User: The target is Na(+)-translocating NADH-quinone reductase subunit B from Gammaproteobacteria.

Target sequence: MTIKELKKTFKQSQIPVQLLSQEGDIYLCQVDGKHLLRNNDASPAIFHSIGEAKETLGHHIAPHLQLVYSEAYDEMFHPEDKNQ

Starting nanobody, numbered sequentially along the chain: EVQLVESGGRLVRTGGSLRLSCAASGSIDNVLVEGWFRQAPGKEREVVALIVTEDSTTWHADFVKGRFTISRDNAKNTVYLQMNSLKPEDTAVYYCAAYDSPLLRRYWGQGTQVTVSS

Here is the predicted structure of the unmutated complex.
């Protein structure tokens, strides 16, 4: 899914937008749990900071970004408030 | 789970060429992106090149553009890094990486050493 397509789709439906951070100083973005975010030329979208990602995606999407750390899993205390 | 095994790293002279390979196995049907990273002594690991598994669209870091080329053999589930015009600053451990869905986890190989001599 391109950035242009995401911005268009997000106006109609707030789908999950997830940033993955790990060593290597890059973030990749997954949309709707299955699509890699791409630049408009179809190359993979790569961000070097959360701030860069927020600036590129714009103020409608930026507040809804979900950070995912493959190593920073909160094992038991705050896994999305699982006290149900 | 995805398993990644790099090979092909060795000592080469400045200006030489080298091809690295990364064989992927395990739960590979959900891999979205594969790539190469490198880490020189005392430096942080840095991205070199990425390839989108679905359609083989590529991205290369500016510092390797025109010299390195990432590619993929879909039949073998193997990613390559063709390295040309090697420089001493390319000396590093090169790591293969894969990113899966839906959890967008990142997997690493054990790395392969590339040493470029003057």
């Amino acid at each position: 899914m391109t950035i242009k397509e995401l911005k268009k789709t997000f106006k109609q439906s707030q789908i999950p937008v997830q940033l993955l951070s790990q060593e290597g100083d890059i973030y990749l973005c997954q949309v709707d749990g299955k699509h890699l975010l791409r630049n408009n030329d179809a190359s993979p979208a790569i961000f070097h900071s959360i701030g860069e990602a927020k600036e590129t995606l714009g103020h409608h999407i930026a507040p809804h970004l979900q950070l995912v750390y493959s190593e920073a899993y909160d094992e038991m205390f705050h896994p999305e408030d699982k006290n149900q | 789970e995805v398993q990644l095994v790099e090979s092909g790293g060795r000592l080469v002279r400045t200006g030489g060429s080298l091809r690295l390979s990364c064989a992927a196995s395990g739960s590979i049907d959900n891999v979205l992106v594969e790539g190469w990273f490198r880490q020189a002594p005392g430096k942080e690991r840095e991205v070199v090149a990425l390839i989108v598994t679905e359609d083989s669209t590529t991205w290369h870091a500016d510092f390797v553009k025109g010299r390195f080329t990432i590619s993929r053999d879909n039949a073998k589930n193997t990613v390559y890094l063709q390295m040309n015009s090697l420089k001493p600053e390319d000396t590093a451990v090169y790591y293969c990486a894969a990113y899966d869905s839906p959890l967008l986890r990142r997997y690493w190989g054990q790395g392969t050493q590339v040493t470029v001599s003057s």

All structures and binding outcomes here are computed rather than measured. Is V33F+R106Q in the binder predicted to do anything to binding at all?

Advisor: Yes, it strengthens predicted binding. In CDR1, V33 touches target L28 and L36, while the larger F33 lies against Q22 and L28. In CDR3, Q106 keeps the arginine's hydrogen bond to target Q22. The binder shifts, bringing its L32 against target Q30 and L36 but taking its L50 off target I46. Neither substitution can be credited alone, and both carry forward.

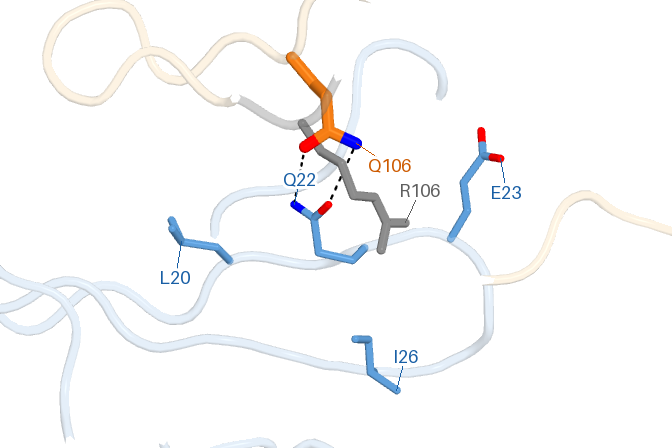
R106Q near target Q22 and E23, with the old side chain gray, the new one orange and target residues blue. Dashes in these pictures mark polar contacts in a single prediction; only those that persist from model to model count as bonds in the text.

User: Is S101Y predicted to improve on the best design so far?

Advisor: No, it is a step backward. S101 in CDR3 hydrogen bonds to target Q30 and the backbone of G33. Tyrosine rests against Q30, G33 and K34 without those bonds, and the added surface apparently does not make up for them.

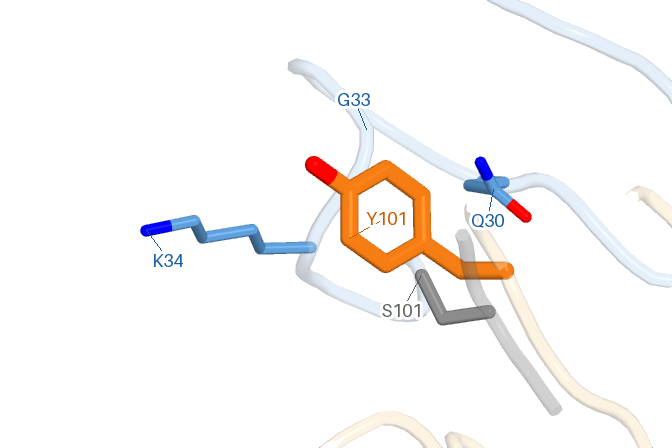
S101Y beside target Q30, G33 and K34.

User: Is F33Y+R105K a poorer binder than the best design so far?

Advisor: Yes, it is predicted to be poorer. Y33 keeps the phenylalanine's contacts and adds a hydrogen bond to target Q22, but binder Q106 loses its own bond to that residue, so they may compete. Binder W59 also leaves target I26. Position 105 in CDR3 has no lasting contact before or after.

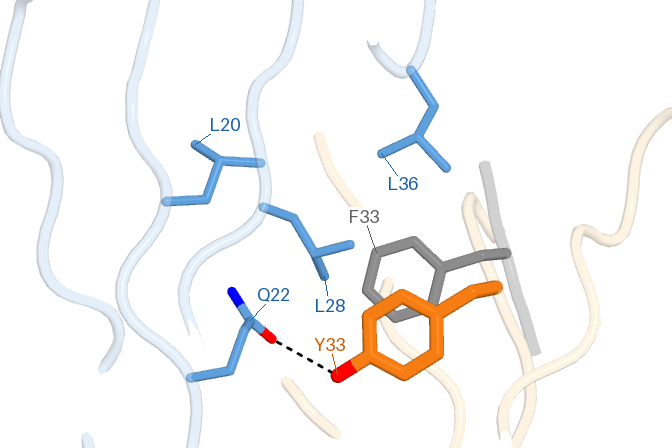
F33Y with target Q22, L28 and L36.

User: Is L32D an improvement or a regression?

Advisor: A predicted improvement, and it is kept. L32 in CDR1 touches target Q30, H35 and L36. Aspartate stays against L36 and hydrogen bonds to its backbone, which leucine's side chain cannot do. The binder resettles, with its F33 leaving target Q22 and reaching L36 and P44, and its F37 moving from target E23 to I26. The backbone bond and these more hydrophobic partners plausibly explain the gain.

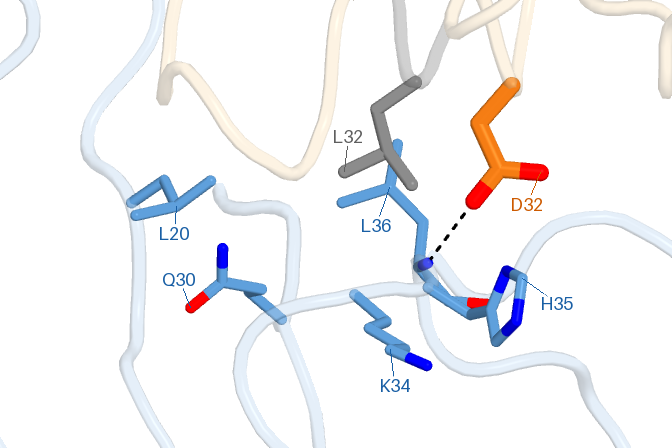
L32D near target Q30, H35 and L36.

User: Which direction does predicted binding move with Y99Q+S101R?

Advisor: Sharply downward. In the best design so far, CDR3's Y99 lies against target Q22, L28 and L36, while binder S101 nestles against target H35 and L36 and hydrogen bonds with Q30 and K34. Losing the ring or crowding the serine's site could disrupt this, but the variant has no reliable bound structure to confirm either.

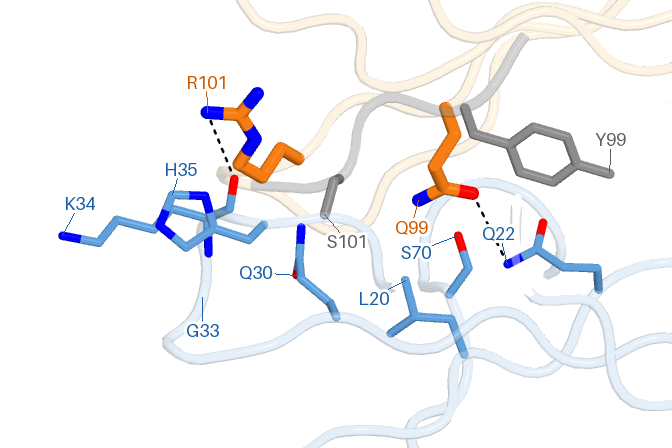
Y99Q+S101R with target Q22, Q30, K34 and H35.

User: Does L104Y+Q106N make this binder stickier?

Advisor: No, it is predicted to be far less sticky. L104 in CDR3 touches target L20 and Q30, whereas tyrosine touches L20 and V68 and hydrogen bonds to Q18. Binder N106 bonds to target Q22, which Q106 only grazes. However, the binder moves, breaking its D32 bond to target L36 and its F33 contact with target P44. The new bonds seem a poor trade.

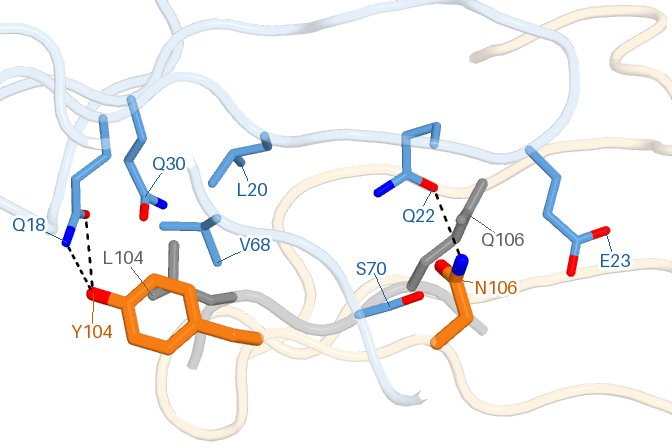
L104Y+Q106N among target Q18, L20, Q22 and V68.

User: Does P102E+L104T do anything to binding?

Advisor: Yes, it greatly weakens predicted binding. In CDR3, P102 rests on target K34, and binder L104 on target L20 and Q30. The variant cannot be placed with confidence, so its contacts are unknown. Glutamate might suit a nearby lysine, but the loop gives up proline's rigidity and much of leucine's hydrophobic surface.

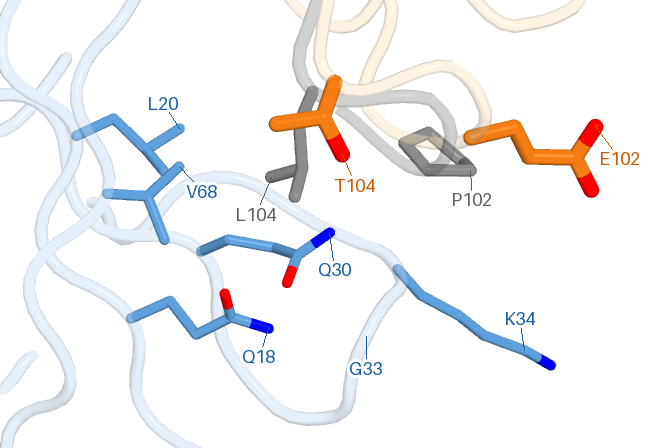
P102E+L104T laid onto the earlier design's pose, near target L20, Q30 and K34.

User: Is T57V+Q106L predicted to improve on the best design so far?

Advisor: No, it is a large step backward. T57 in CDR2 touches target A42 and S43, while valine finds no stable partner. Binder L106 gains contact with target Q22 and L28, but the binder shifts and its D32 lets go of target L36 altogether. That loss may matter most, though either substitution could cause it.

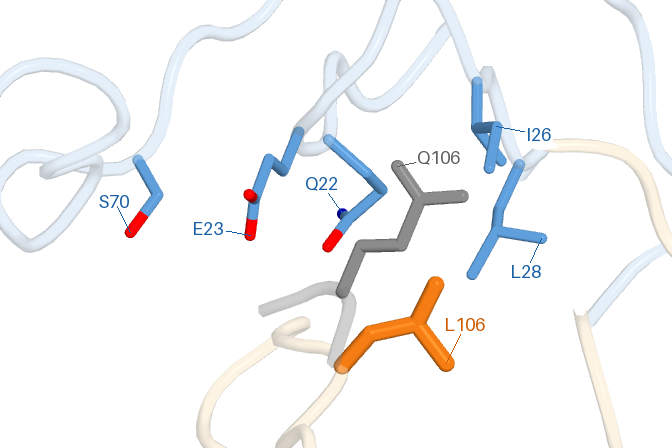
Q106L beside target Q22, E23 and L28.

User: Is Y99M+S101Q a poorer binder than the best design so far?

Advisor: Yes, it is modelled as poorer. Of the tyrosine's target partners Q22, L28 and L36, methionine keeps only L28. Binder Q101 retains the backbone bond to target Q30 and bonds to H35 instead of K34, but no longer touches L36. Thinner coverage of target L36 is a possible cause.

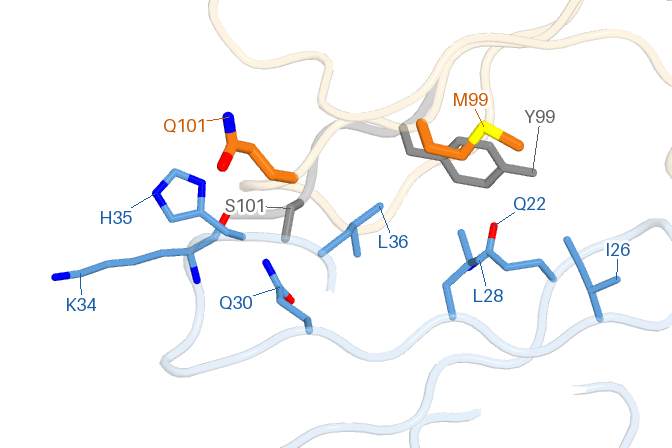
Y99M+S101Q with target L28, Q30, H35 and L36.

User: Is Y99H+R105K an improvement or a regression?

Advisor: A severe predicted regression. No dependable arrangement emerges, so there are no new contacts to read. Since binder R105 has no steady partner to lose, suspicion falls on histidine, smaller and more polar than tyrosine, as a poor match for target L28 and L36.

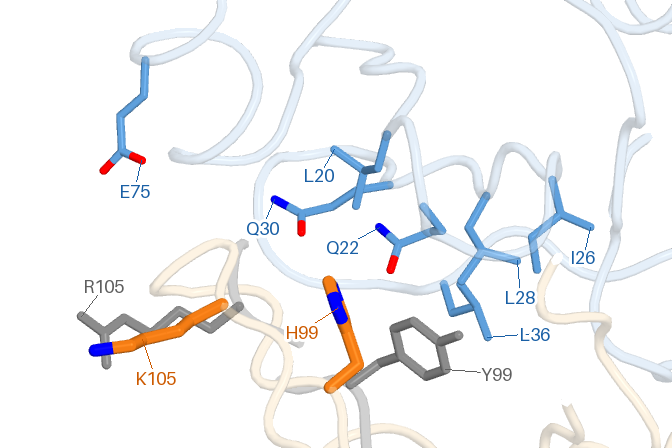
Y99H+R105K with target Q22, L28, L36 and E75.

User: Which direction does binding move with L50W+S101M?

Advisor: Steeply downward, by prediction. L50 in CDR2 fits against target P44 and I46, and binder S101 against target H35 and L36. Both replacements are bulkier and may overfill these sites, although the variant's placement is too uncertain to show it.

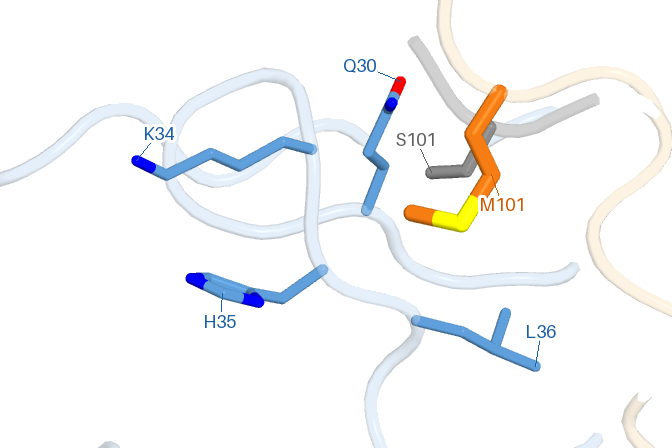
S101M near target Q30, K34, H35 and L36.

User: Does F33Y+Q106R make the binder stickier?

Advisor: No, it is expected to be much less sticky. Restoring binder R106 brings a hydrogen bond to target Q22. However, Y33 keeps only target L36 and P44, losing the phenylalanine's contacts with L28 and R38, and binder D32 loses its bond to the target backbone. Both designs with Y33 fall behind, hinting that the hydroxyl is unwelcome, though neither isolates it.

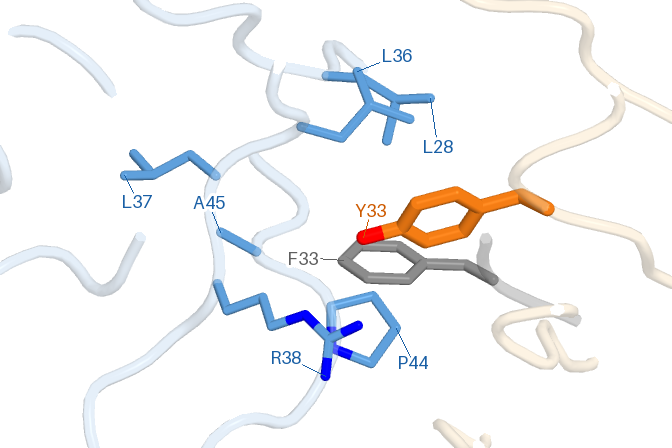
F33Y among target L28, L36, R38 and P44.

User: Does V52W+R105D affect binding at all?

Advisor: Yes, predicted binding is far weaker. V52 in CDR2 sits against target R38 and P44, where tryptophan may be too large. R105D reverses a charge at a position without a steady contact. With no trustworthy model of this complex, the cause stays open.

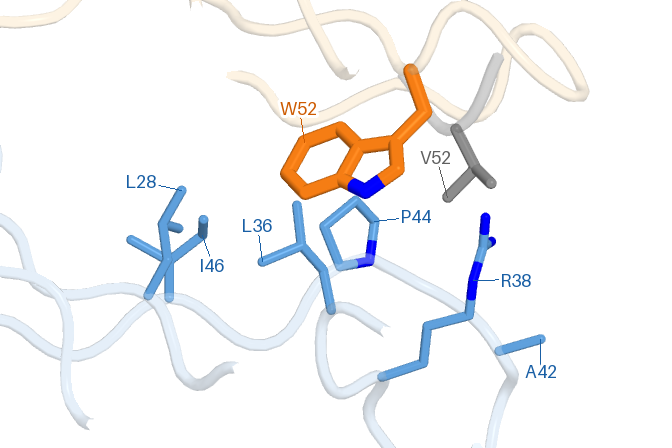
V52W beside target R38, A42 and P44.

User: Is I51V+R105K predicted to improve on the best design so far?

Advisor: No, it is roughly equal, and neither substitution is kept. I51 in CDR2 only brushes target P44, so valine has little to lose. Binder K105 here forms a salt bridge with target D74 and touches H78, contacts the arginine lacks, yet no net benefit follows.

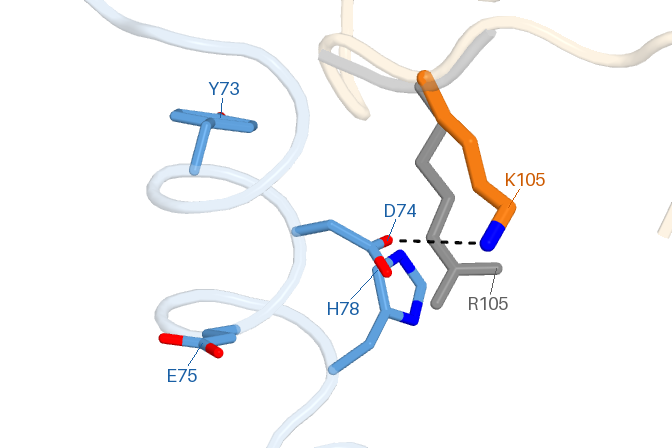
R105K near target D74 and H78.

User: Is L50Y+R105K a poorer binder than the best design so far?

Advisor: Yes, far poorer in the predictions. Y50 touches target P44 and I46 just as leucine does, and binder K105 has no lasting partner. Elsewhere, binder Y99 gains target L20, but binder S101 loses its hold on target K34, H35 and L36. The larger ring may disturb the fit at a distance, as the local contacts do not explain the drop.

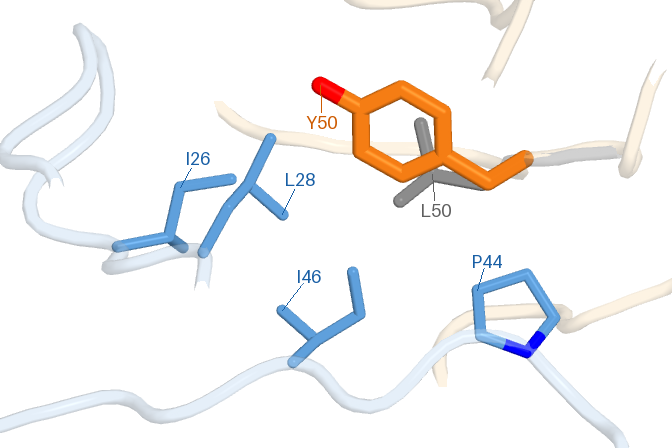
L50Y with target I26, L28, P44 and I46.

User: Is T58A+S101A an improvement or a regression?

Advisor: A predicted improvement, and both are kept. A101 loses the serine's bond to target K34 but retains the backbone bond to Q30 and the contacts with H35 and L36. A small nonpolar side chain may suit that snug spot. Binder position 58 in CDR2 only skims target S43 and P44 either way, though its contribution cannot be separated.

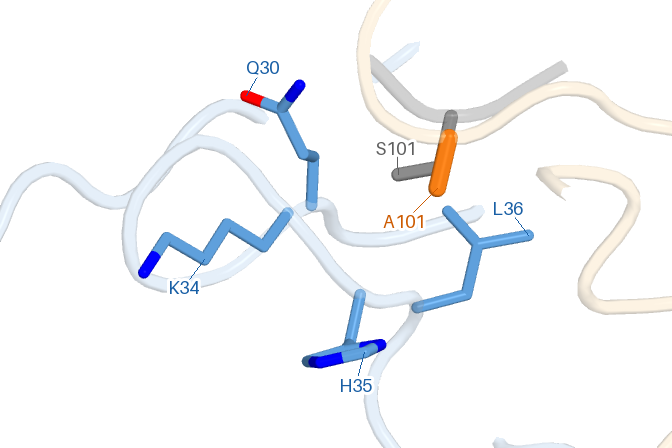
S101A beside target Q30, K34, H35 and L36.

User: Which design is best overall?

Advisor: L32D+V33F+T58A+S101A+R106Q, which is predicted to bind far better than the starting nanobody and has a confidently modelled interface.

Its sequence: EVQLVESGGRLVRTGGSLRLSCAASGSIDNVDFEGWFRQAPGKEREVVALIVTEDSTAWHADFVKGRFTISRDNAKNTVYLQMNSLKPEDTAVYYCAAYDAPLLRQYWGQGTQVTVSS

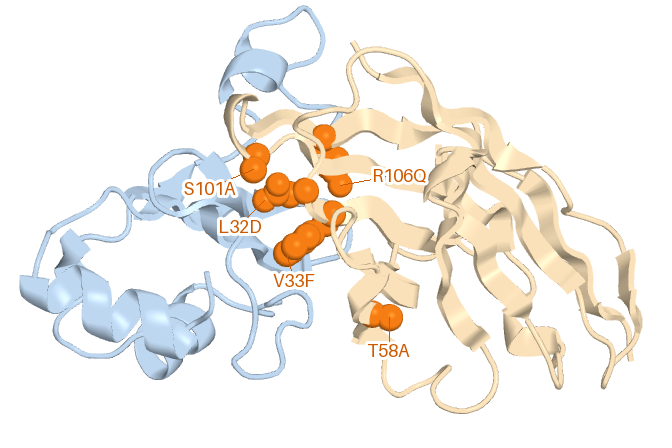
The whole final complex, with the target pale blue, the binder pale orange and side chains that differ from the start as orange spheres.

User: What does this target want from a binder?

Advisor: The predictions favor covering target L28 and L36 with the binder's aromatic F33 and Y99. Beside them, they favor aspartate at 32 to bond with the target's L36 backbone, and a small residue at 101, whose backbone bonds to target Q30.

Hydrophobic contacts extend outward: binder L50, V52 and W59 cover the patch around target P44 and I46, framework F37 and V47 meet target I26, and binder L104 meets target L20. Salt bridges join binder R45 to target E23 and binder D55 to target R38, while binder Q106 hydrogen bonds to target Q22.

The predictions disfavor designs with bulkier residues at binder positions 50, 52 or 101, tyrosine at 33, or replacements for Y99 or L104, although most of that evidence comes from paired substitutions. They also favor preserving the hold on target L36 over adding hydrogen bonds elsewhere.